The target is a SLAP domain-containing protein from Bacillaceae.

Target sequence: MTLLFEEKWDRTIAPRDRQMFQTIYEQNPIEKGRLKFVPVRAAFNHQGCVLASVCILNGTEDWLLQDRLLYYKEKDDVVAKERFTHDLIIPSMTAVPWTFIYHPNSFIQPPSLHNWDISL

Starting binder sequence: NIFELRKKLNLPFAEVEGDTIKALKFDKKEEKLYFVILDENGNILEKKEIKKGVKKSNLDKIDEIVDKLFIHPGVFFFEDFLERFIKELKDLN

All structures and effects on binding here are computed, not measured, and reflect how a predictive model judges the interface.

## Step 1: Ile71, His72 and Pro73

In the binder's second helix, Ile71 rests on the target's Thr99 and Ile101, His72 on its Lys8, and Pro73 on its Trp9, Thr12 and Ile13. How would you describe the impact of Ile71 to Pro, His72 to Ser and Pro73 to Tyr?

Result: Negligible, the prediction says, so the starting design stays. Pro71 keeps the target's Thr99, while Tyr73 and the backbone of Ser72 meet its Thr12. New hydrogen bonds may offset the lost packing.

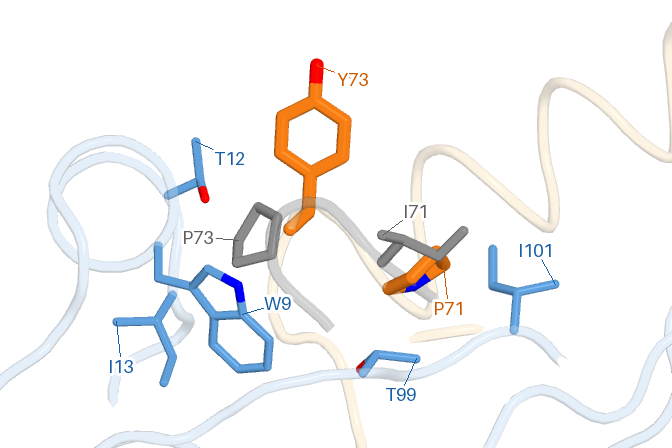
Pro73 to Tyr and Ile71 to Pro near the target's Trp9, Thr12 and Thr99, with old side chains gray, new ones orange and target residues blue. Here and below, any dashes link polar atoms that lie close in one sampled model; the text follows the consensus of the predictions, so the two can differ.

## Step 2: Glu15, Asp63 and Phe76

The binder's Glu15 forms a salt bridge with the target's Arg41, and Asp63 hydrogen-bonds to the target's His46 backbone. Phe76, in a binder loop, nestles among target residues including Trp9, Met20, Phe21 and Val40. Are Glu15 to His, Asp63 to Ser and Phe76 to Glu bad news?

Result: Yes, predicted binding suffers. His15 loses the salt bridge, Ser63 bonds to the target's Gln47 instead, and Glu76 only grazes the target. A carboxylate probably suits that greasy pocket poorly, though all three mutations may contribute.

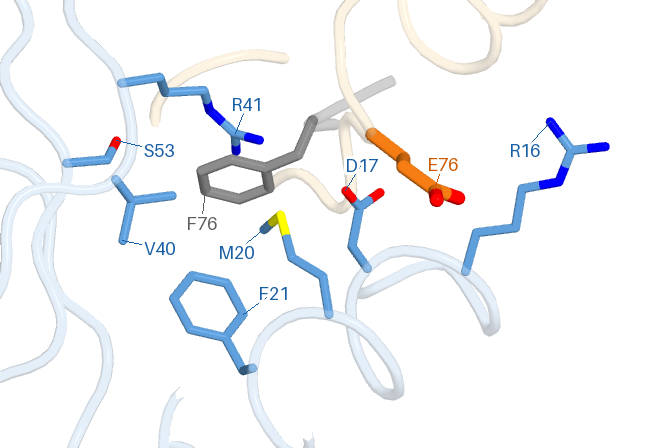
Phe76 to Glu, with the target's Met20, Phe21, Val40 and Arg41.

## Step 3: Phe13, Phe76 and Asp80

The binder's Phe13 lies against the target's Ala43, Phe76 fills its pocket, and Asp80 pairs with the target's Arg16. Are Phe13 to Leu, Phe76 to Glu and Asp80 to Trp harmful or helpful?

Result: Harmful, according to the model. Leu13 makes little contact, Trp80 leans on the target's Ala14 and Arg16, and Glu76 takes over the salt bridge. That pairing seemingly cannot repay the lost aromatic packing.

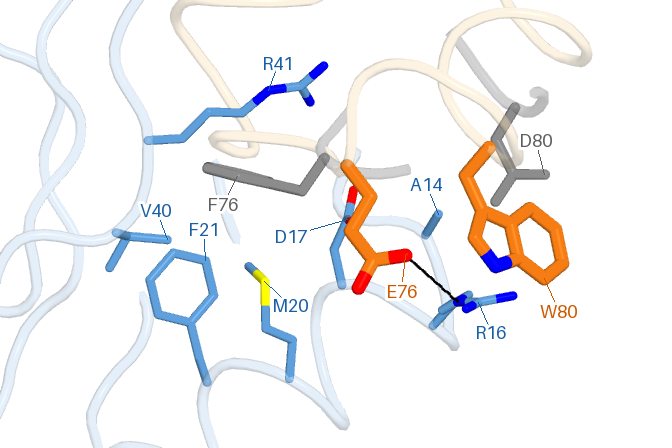
Phe76 to Glu and Asp80 to Trp, with the target's Arg16, Met20 and Phe21.

## Step 4: Glu15, Val16 and Phe77

On the binder's strand, Glu15 pairs with the target's Arg41 and Val16 touches its Leu113. In the binder's loop, Phe77 covers the target's Arg16, Asp17 and Met20. Do Glu15 to Val, Val16 to Phe and Phe77 to Glu enhance binding?

Result: No, predicted binding falls sharply. The model cannot place the binder reliably, so there are no new contacts to read. Losing a salt bridge while putting an acid near the target's Asp17 is one possible cause.

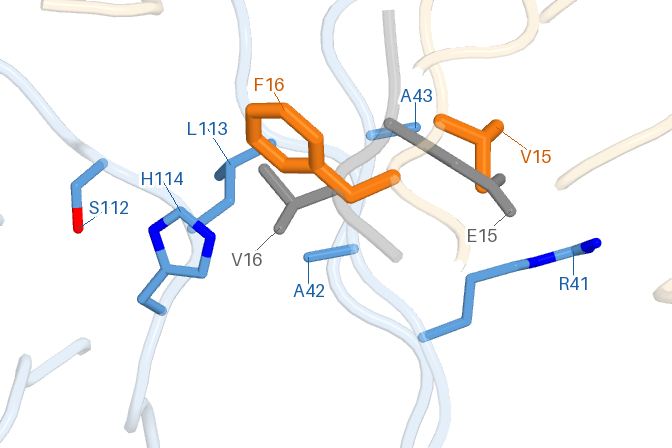
Val16 to Phe and Glu15 to Val, with the target's Arg41, Ala43 and Leu113.

## Step 5: Leu69 and Phe77

The binder's Leu69 just brushes the target's Arg41, while Phe77 lies over the target helix bearing Arg16 and Met20. What is the impact of Leu69 to Phe and Phe77 to Met?

Result: Most likely negligible for predicted binding, and neither is kept. Phe69 finds no lasting partner and Met77 touches only lightly, suggesting that a ring at 77 is not essential.

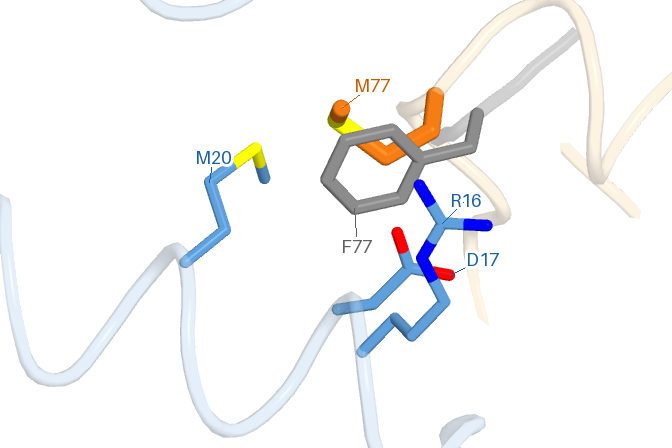
Phe77 to Met, with the target's Arg16, Asp17 and Met20.

## Step 6: Arg6 and Asp80

Arg6, in the binder's first helix, lies against the target's Phe44. Asp80, in its third, pairs with the target's Arg16. Do Arg6 to Asp and Asp80 to Asn spell trouble?

Result: Yes, expected binding suffers badly, and no dependable complex emerges. Aspartate may be too short to cover the ring, and neutral asparagine cannot form a salt bridge, but the two effects cannot be separated.

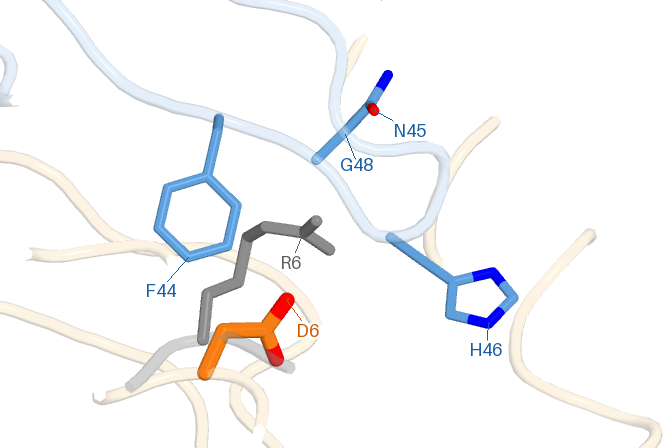
Arg6 to Asp, with the target's Phe44, His46 and Gly48.

## Step 7: Ile2 and Arg6

The binder's Ile2 touches the target's Phe44, Ser112 and Leu113, and Arg6 shares that Phe44 ring. Do Ile2 to Val and Arg6 to Glu hurt or help?

Result: They hurt greatly in the prediction. Both new residues still reach the target's Phe44, but Val2 loses the other partners. These small changes hardly explain the drop, although an acid at 6 has now accompanied two large losses.

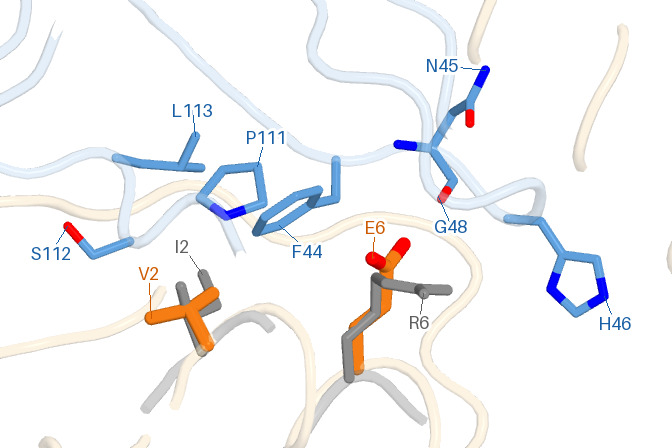
Ile2 to Val and Arg6 to Glu, with the target's Phe44, Ser112 and Leu113.

## Step 8: Ile2 and Asp63

The binder's Ile2 spans the target's Phe44 and Leu113, while Asp63 sits against the target's His46 and bonds to its backbone. Does the variant with Ile2 to Ala and Asp63 to Glu bind better?

Result: No, it is predicted to bind less well. Ala2 retains only the target's Phe44, and Glu63 loses the hydrogen bond. Alanine may be too small, or glutamate too long.

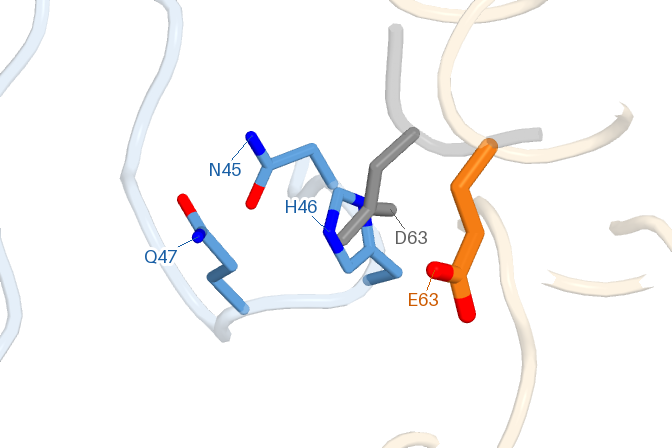
Asp63 to Glu, with the target's Asn45, His46 and Gln47.

## Step 9: Phe3 and Glu15

The binder's Phe3 sits among the target's Phe44, Phe107, Pro110 and Pro111, and Glu15 pairs with its Arg41. How would you describe the effect of Phe3 to Leu and Glu15 to Lys?

Result: Strongly negative in the model, which settles on no clear arrangement. Leucine lacks a flat face for these rings, and lysine would put positive charge beside arginine. Either could be responsible.

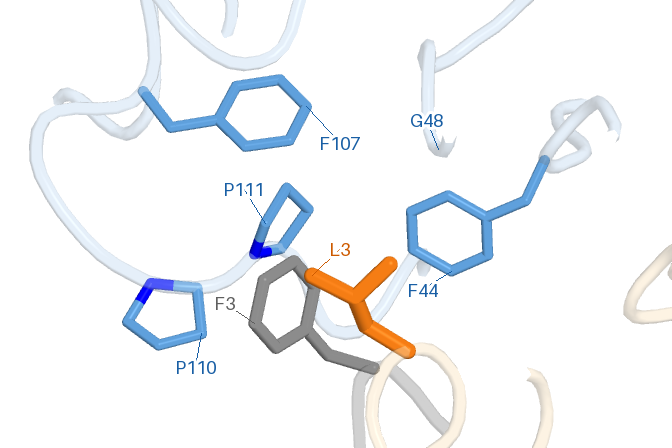
Phe3 to Leu, with the target's Phe44, Phe107, Pro110 and Pro111.

## Step 10: Ile2 and Arg84

The binder's Ile2 reaches the target's Phe44, Ser112 and Leu113, while Arg84 skims the target's Ala14. Are Ile2 to Val and Arg84 to Phe bad news?

Result: No, the predicted news is neutral, and the starting design remains the best design so far. Val2 holds the target's Phe44 and Ser112, and Phe84 makes no persistent contact. With valine tolerated here, Arg6 to Glu becomes the likelier cause of the loss in step 7.

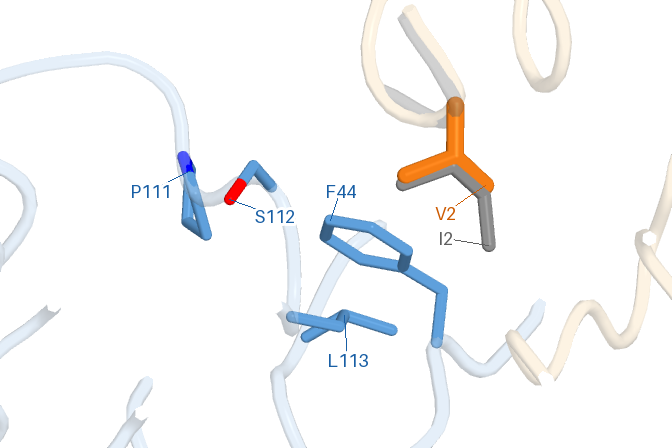
Ile2 to Val, with the target's Phe44, Ser112 and Leu113.

## Step 11: Asn10 and Pro12

The binder's Asn10 has no regular partner, while Pro12, on its strand, forms a backbone hydrogen bond with the target's His46 backbone. Are Asn10 to Trp and Pro12 to Ser harmful or helpful?

Result: Harmful, by the model's estimate. Trp10 finds nothing to hold, and Ser12 loses the bond. A small, flexible residue may anchor this end of the strand less well.

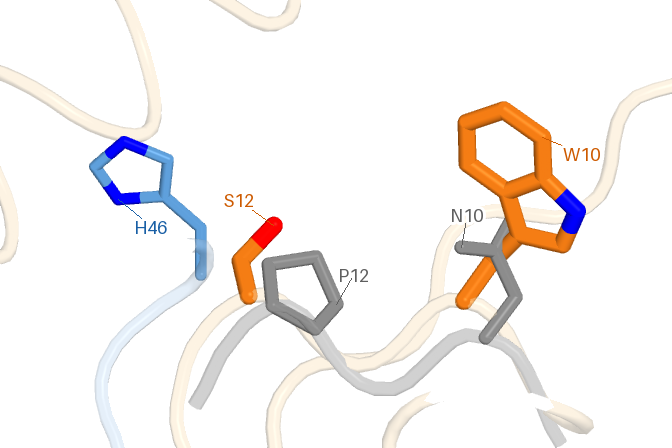
Pro12 to Ser and Asn10 to Trp, with the target's His46.

## Step 12: Pro12, Asp63 and Pro73

The binder's Pro12 and Asp63 both bond to the target's His46 backbone, and Pro73 touches the target's Trp9, Thr12 and Ile13. Do Pro12 to Leu, Asp63 to Asn and Pro73 to Val enhance binding?

Result: Yes, predicted binding improves, and all three enter the best design so far. Leu12 keeps its backbone bond, Asn63 loses its bond but stays against His46, and Val73 touches the target's Thr12. The binder's Arg6 now reaches the target's Gly48, and Arg84 bonds to the target's Thr12 backbone. These contacts do not single out a cause.

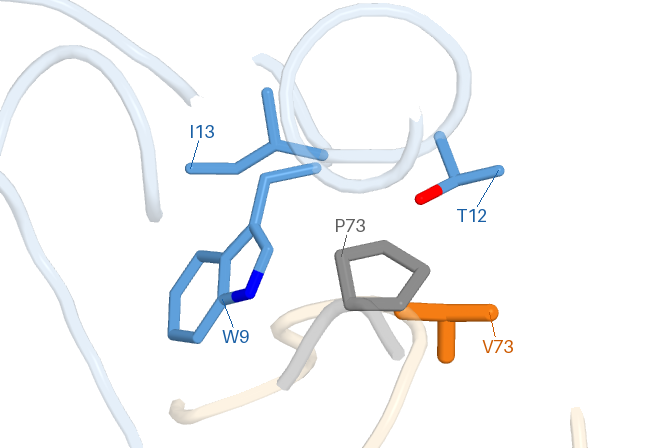
Pro73 to Val, with the target's Trp9, Thr12 and Ile13.

## Step 13: Asn58 and Asn63

In the binder's second helix, Asn58 makes no lasting target contact and Asn63 rests on the target's His46. What is the impact of Asn58 to Gln and Asn63 to Asp?

Result: Positive, the prediction says, and both are carried forward. The restored Asp63 hydrogen-bonds to the target's His46 and Gln47, and the binder's Leu12 now lies against His46. Gln58 stays clear of the target, so the short carboxylate is the likelier contributor.

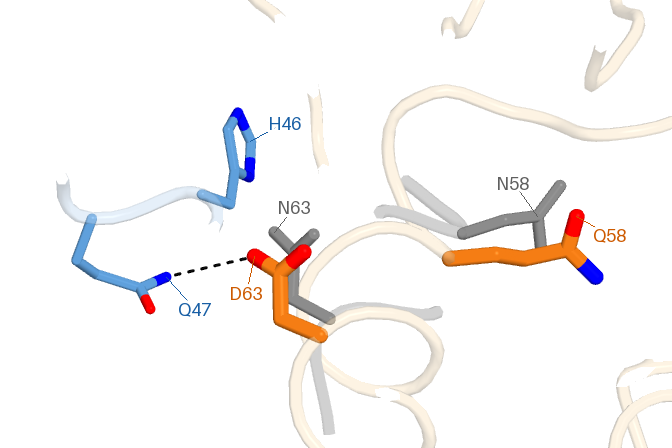
Asn63 to Asp and Asn58 to Gln, with the target's His46 and Gln47.

## Step 14: Glu17 and Val73

The binder's Glu17 has no stable partner, and Val73 now only brushes the target's Thr12 and Ile13. Do Glu17 to Asp and Val73 to Tyr spell trouble?

Result: No, expected binding hardly moves, and neither is kept. The binder's Asp17 remains unengaged, while Tyr73 meets the target's Thr12 through packing and a backbone bond. Position 73 appears permissive.

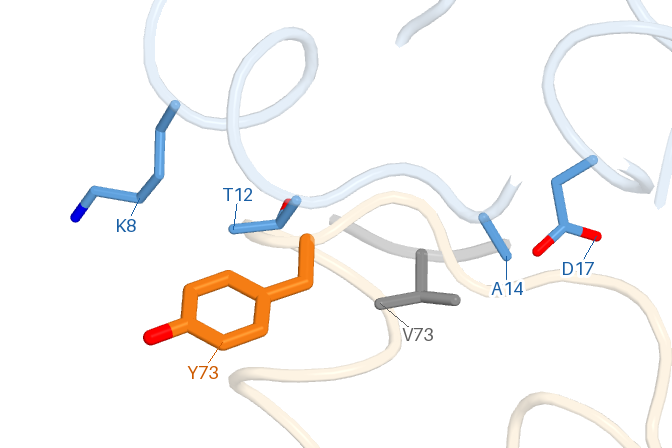
Val73 to Tyr, with the target's Lys8 and Thr12.

## Step 15: Asp67 and Ile71

The binder's Asp67 hydrogen-bonds to the target's Asn45, and Ile71 covers its Thr99 and Ile101. Do Asp67 to Leu and Ile71 to Pro hurt or help?

Result: They hurt, and the predicted loss is large. Leu67 turns to the target's Leu51, and Pro71 to its Trp9. Proline at 71 was tolerated in step 1, so the lost Asp67 bond is the stronger suspect, though the surrounding sequence differs.

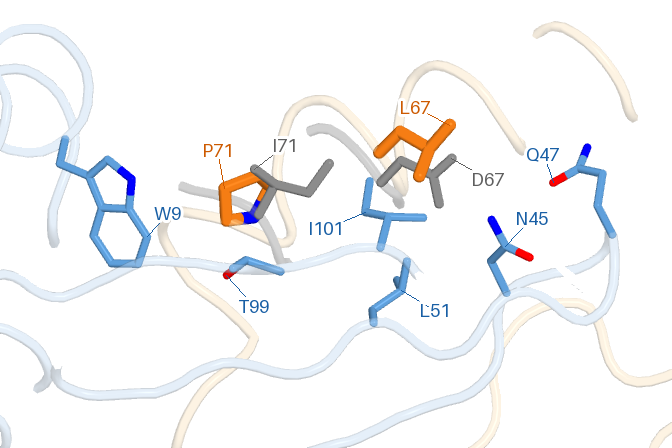
Ile71 to Pro and Asp67 to Leu, with the target's Trp9, Asn45, Leu51 and Thr99.

## Step 16: Leu12 and Glu17

The binder's Leu12 meets the target's His46 with both backbone and side chain, while Glu17 has no regular contact. Do Leu12 to Ala and Glu17 to Asp strengthen binding?

Result: No, they greatly weaken modelled binding. Ala12 keeps the backbone bond but loses the packing, and the binder's Asp17 stays unengaged. Since Glu17 to Asp was tolerated in step 14, position 12 probably needs nonpolar bulk, which also fits the serine result.

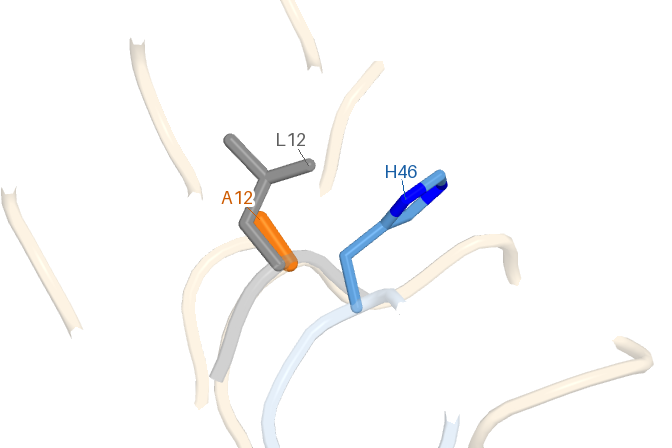
Leu12 to Ala, with the target's His46.

## Step 17: Arg6, Leu11 and Ala14

The binder's Arg6 now touches the target's Phe44 and Gly48 and bonds to its His46 backbone. The binder's Leu11 grazes the target's Asn45 and His46, and the binder's Ala14 pairs backbones with Phe44. How would you describe the impact of Arg6 to Lys, Leu11 to Phe and Ala14 to Asn?

Result: Very negative in the prediction, with no trustworthy placement of the binder. Positive charge alone may not replace arginine's flat, hydrogen-bonding tip, but the two bulkier residues could equally disturb the strand pairing.

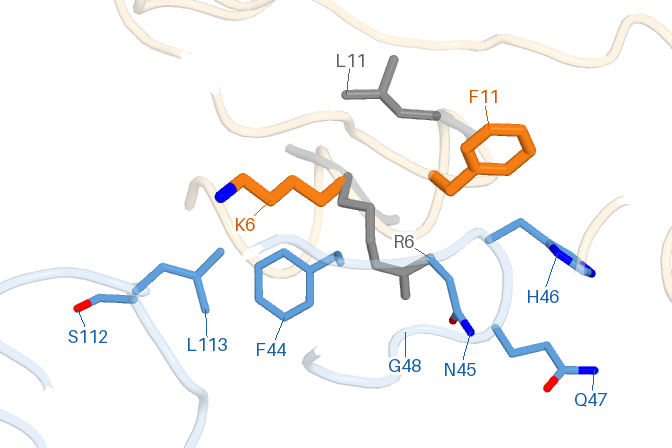
Arg6 to Lys and Leu11 to Phe, with the target's Phe44, Asn45, His46 and Gly48.

## Step 18: Glu15 and Phe77

The binder's Glu15 lies along the target's Arg41 and pairs with its charge, while Phe77 covers the target's Arg16 and Met20. Are Glu15 to Asp and Phe77 to Ile bad news?

Result: Yes, predicted binding declines. Asp15 keeps the salt bridge but loses the packing along Arg41, and Ile77 trades the target's Met20 for its Asp17. Shorter reach at either position may be the cause.

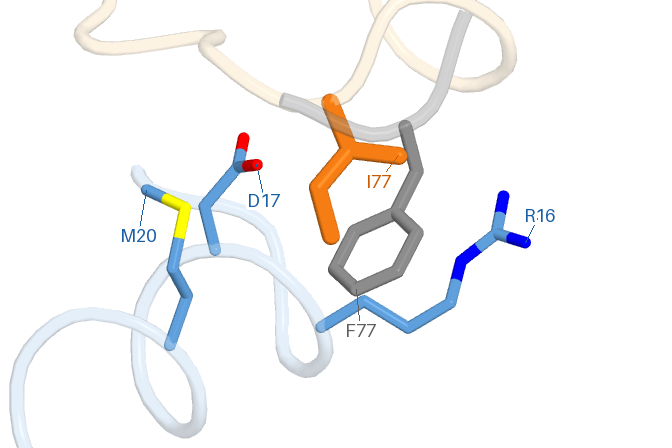
Phe77 to Ile, with the target's Arg16, Asp17 and Met20.

## What the target wants

The best design overall comes from step 13. It carries Pro12 to Leu, Asn58 to Gln and Pro73 to Val, and is predicted to bind better than the starting design, with a confidently modelled interface.

Final sequence: NIFELRKKLNLLFAEVEGDTIKALKFDKKEEKLYFVILDENGNILEKKEIKKGVKKSQLDKIDEIVDKLFIHVGVFFFEDFLERFIKELKDLN

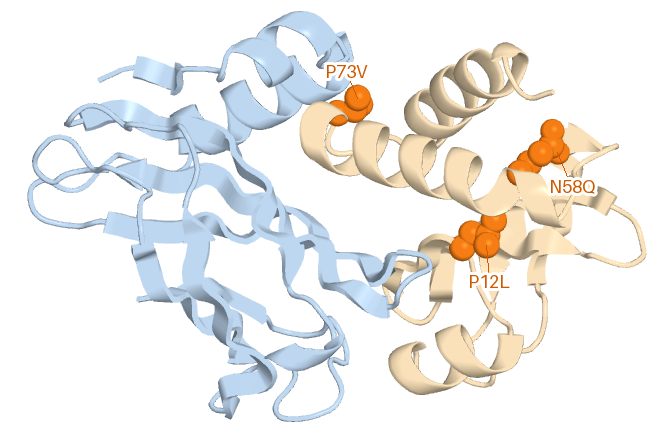
The final complex, with the target pale blue, the binder pale orange and side chains that differ from the start as orange spheres.

The predictions favor a binder strand paired with the target's backbone at Phe44 and His46, with leucine at binder position 12 and a short acid, Asp63, beside His46. They favor keeping the binder's Phe3 and Arg6 around the target's Phe44, Phe70 and Ile71 against its sheet, and Phe76 in the pocket by its Met20 and Phe21. On the polar side, the favored designs pair the binder's Glu15 with Arg41, Asp67 with Asn45, and Asp80 with Arg16.

Binder position 2 appears to accept valine, 77 methionine, and 73 several shapes. The predictions argue against acids at 6, 76 or 77, small residues at 12, a nonpolar residue at 67, and replacing Glu15. Every mutation arrived with others, so each of these preferences remains an inference.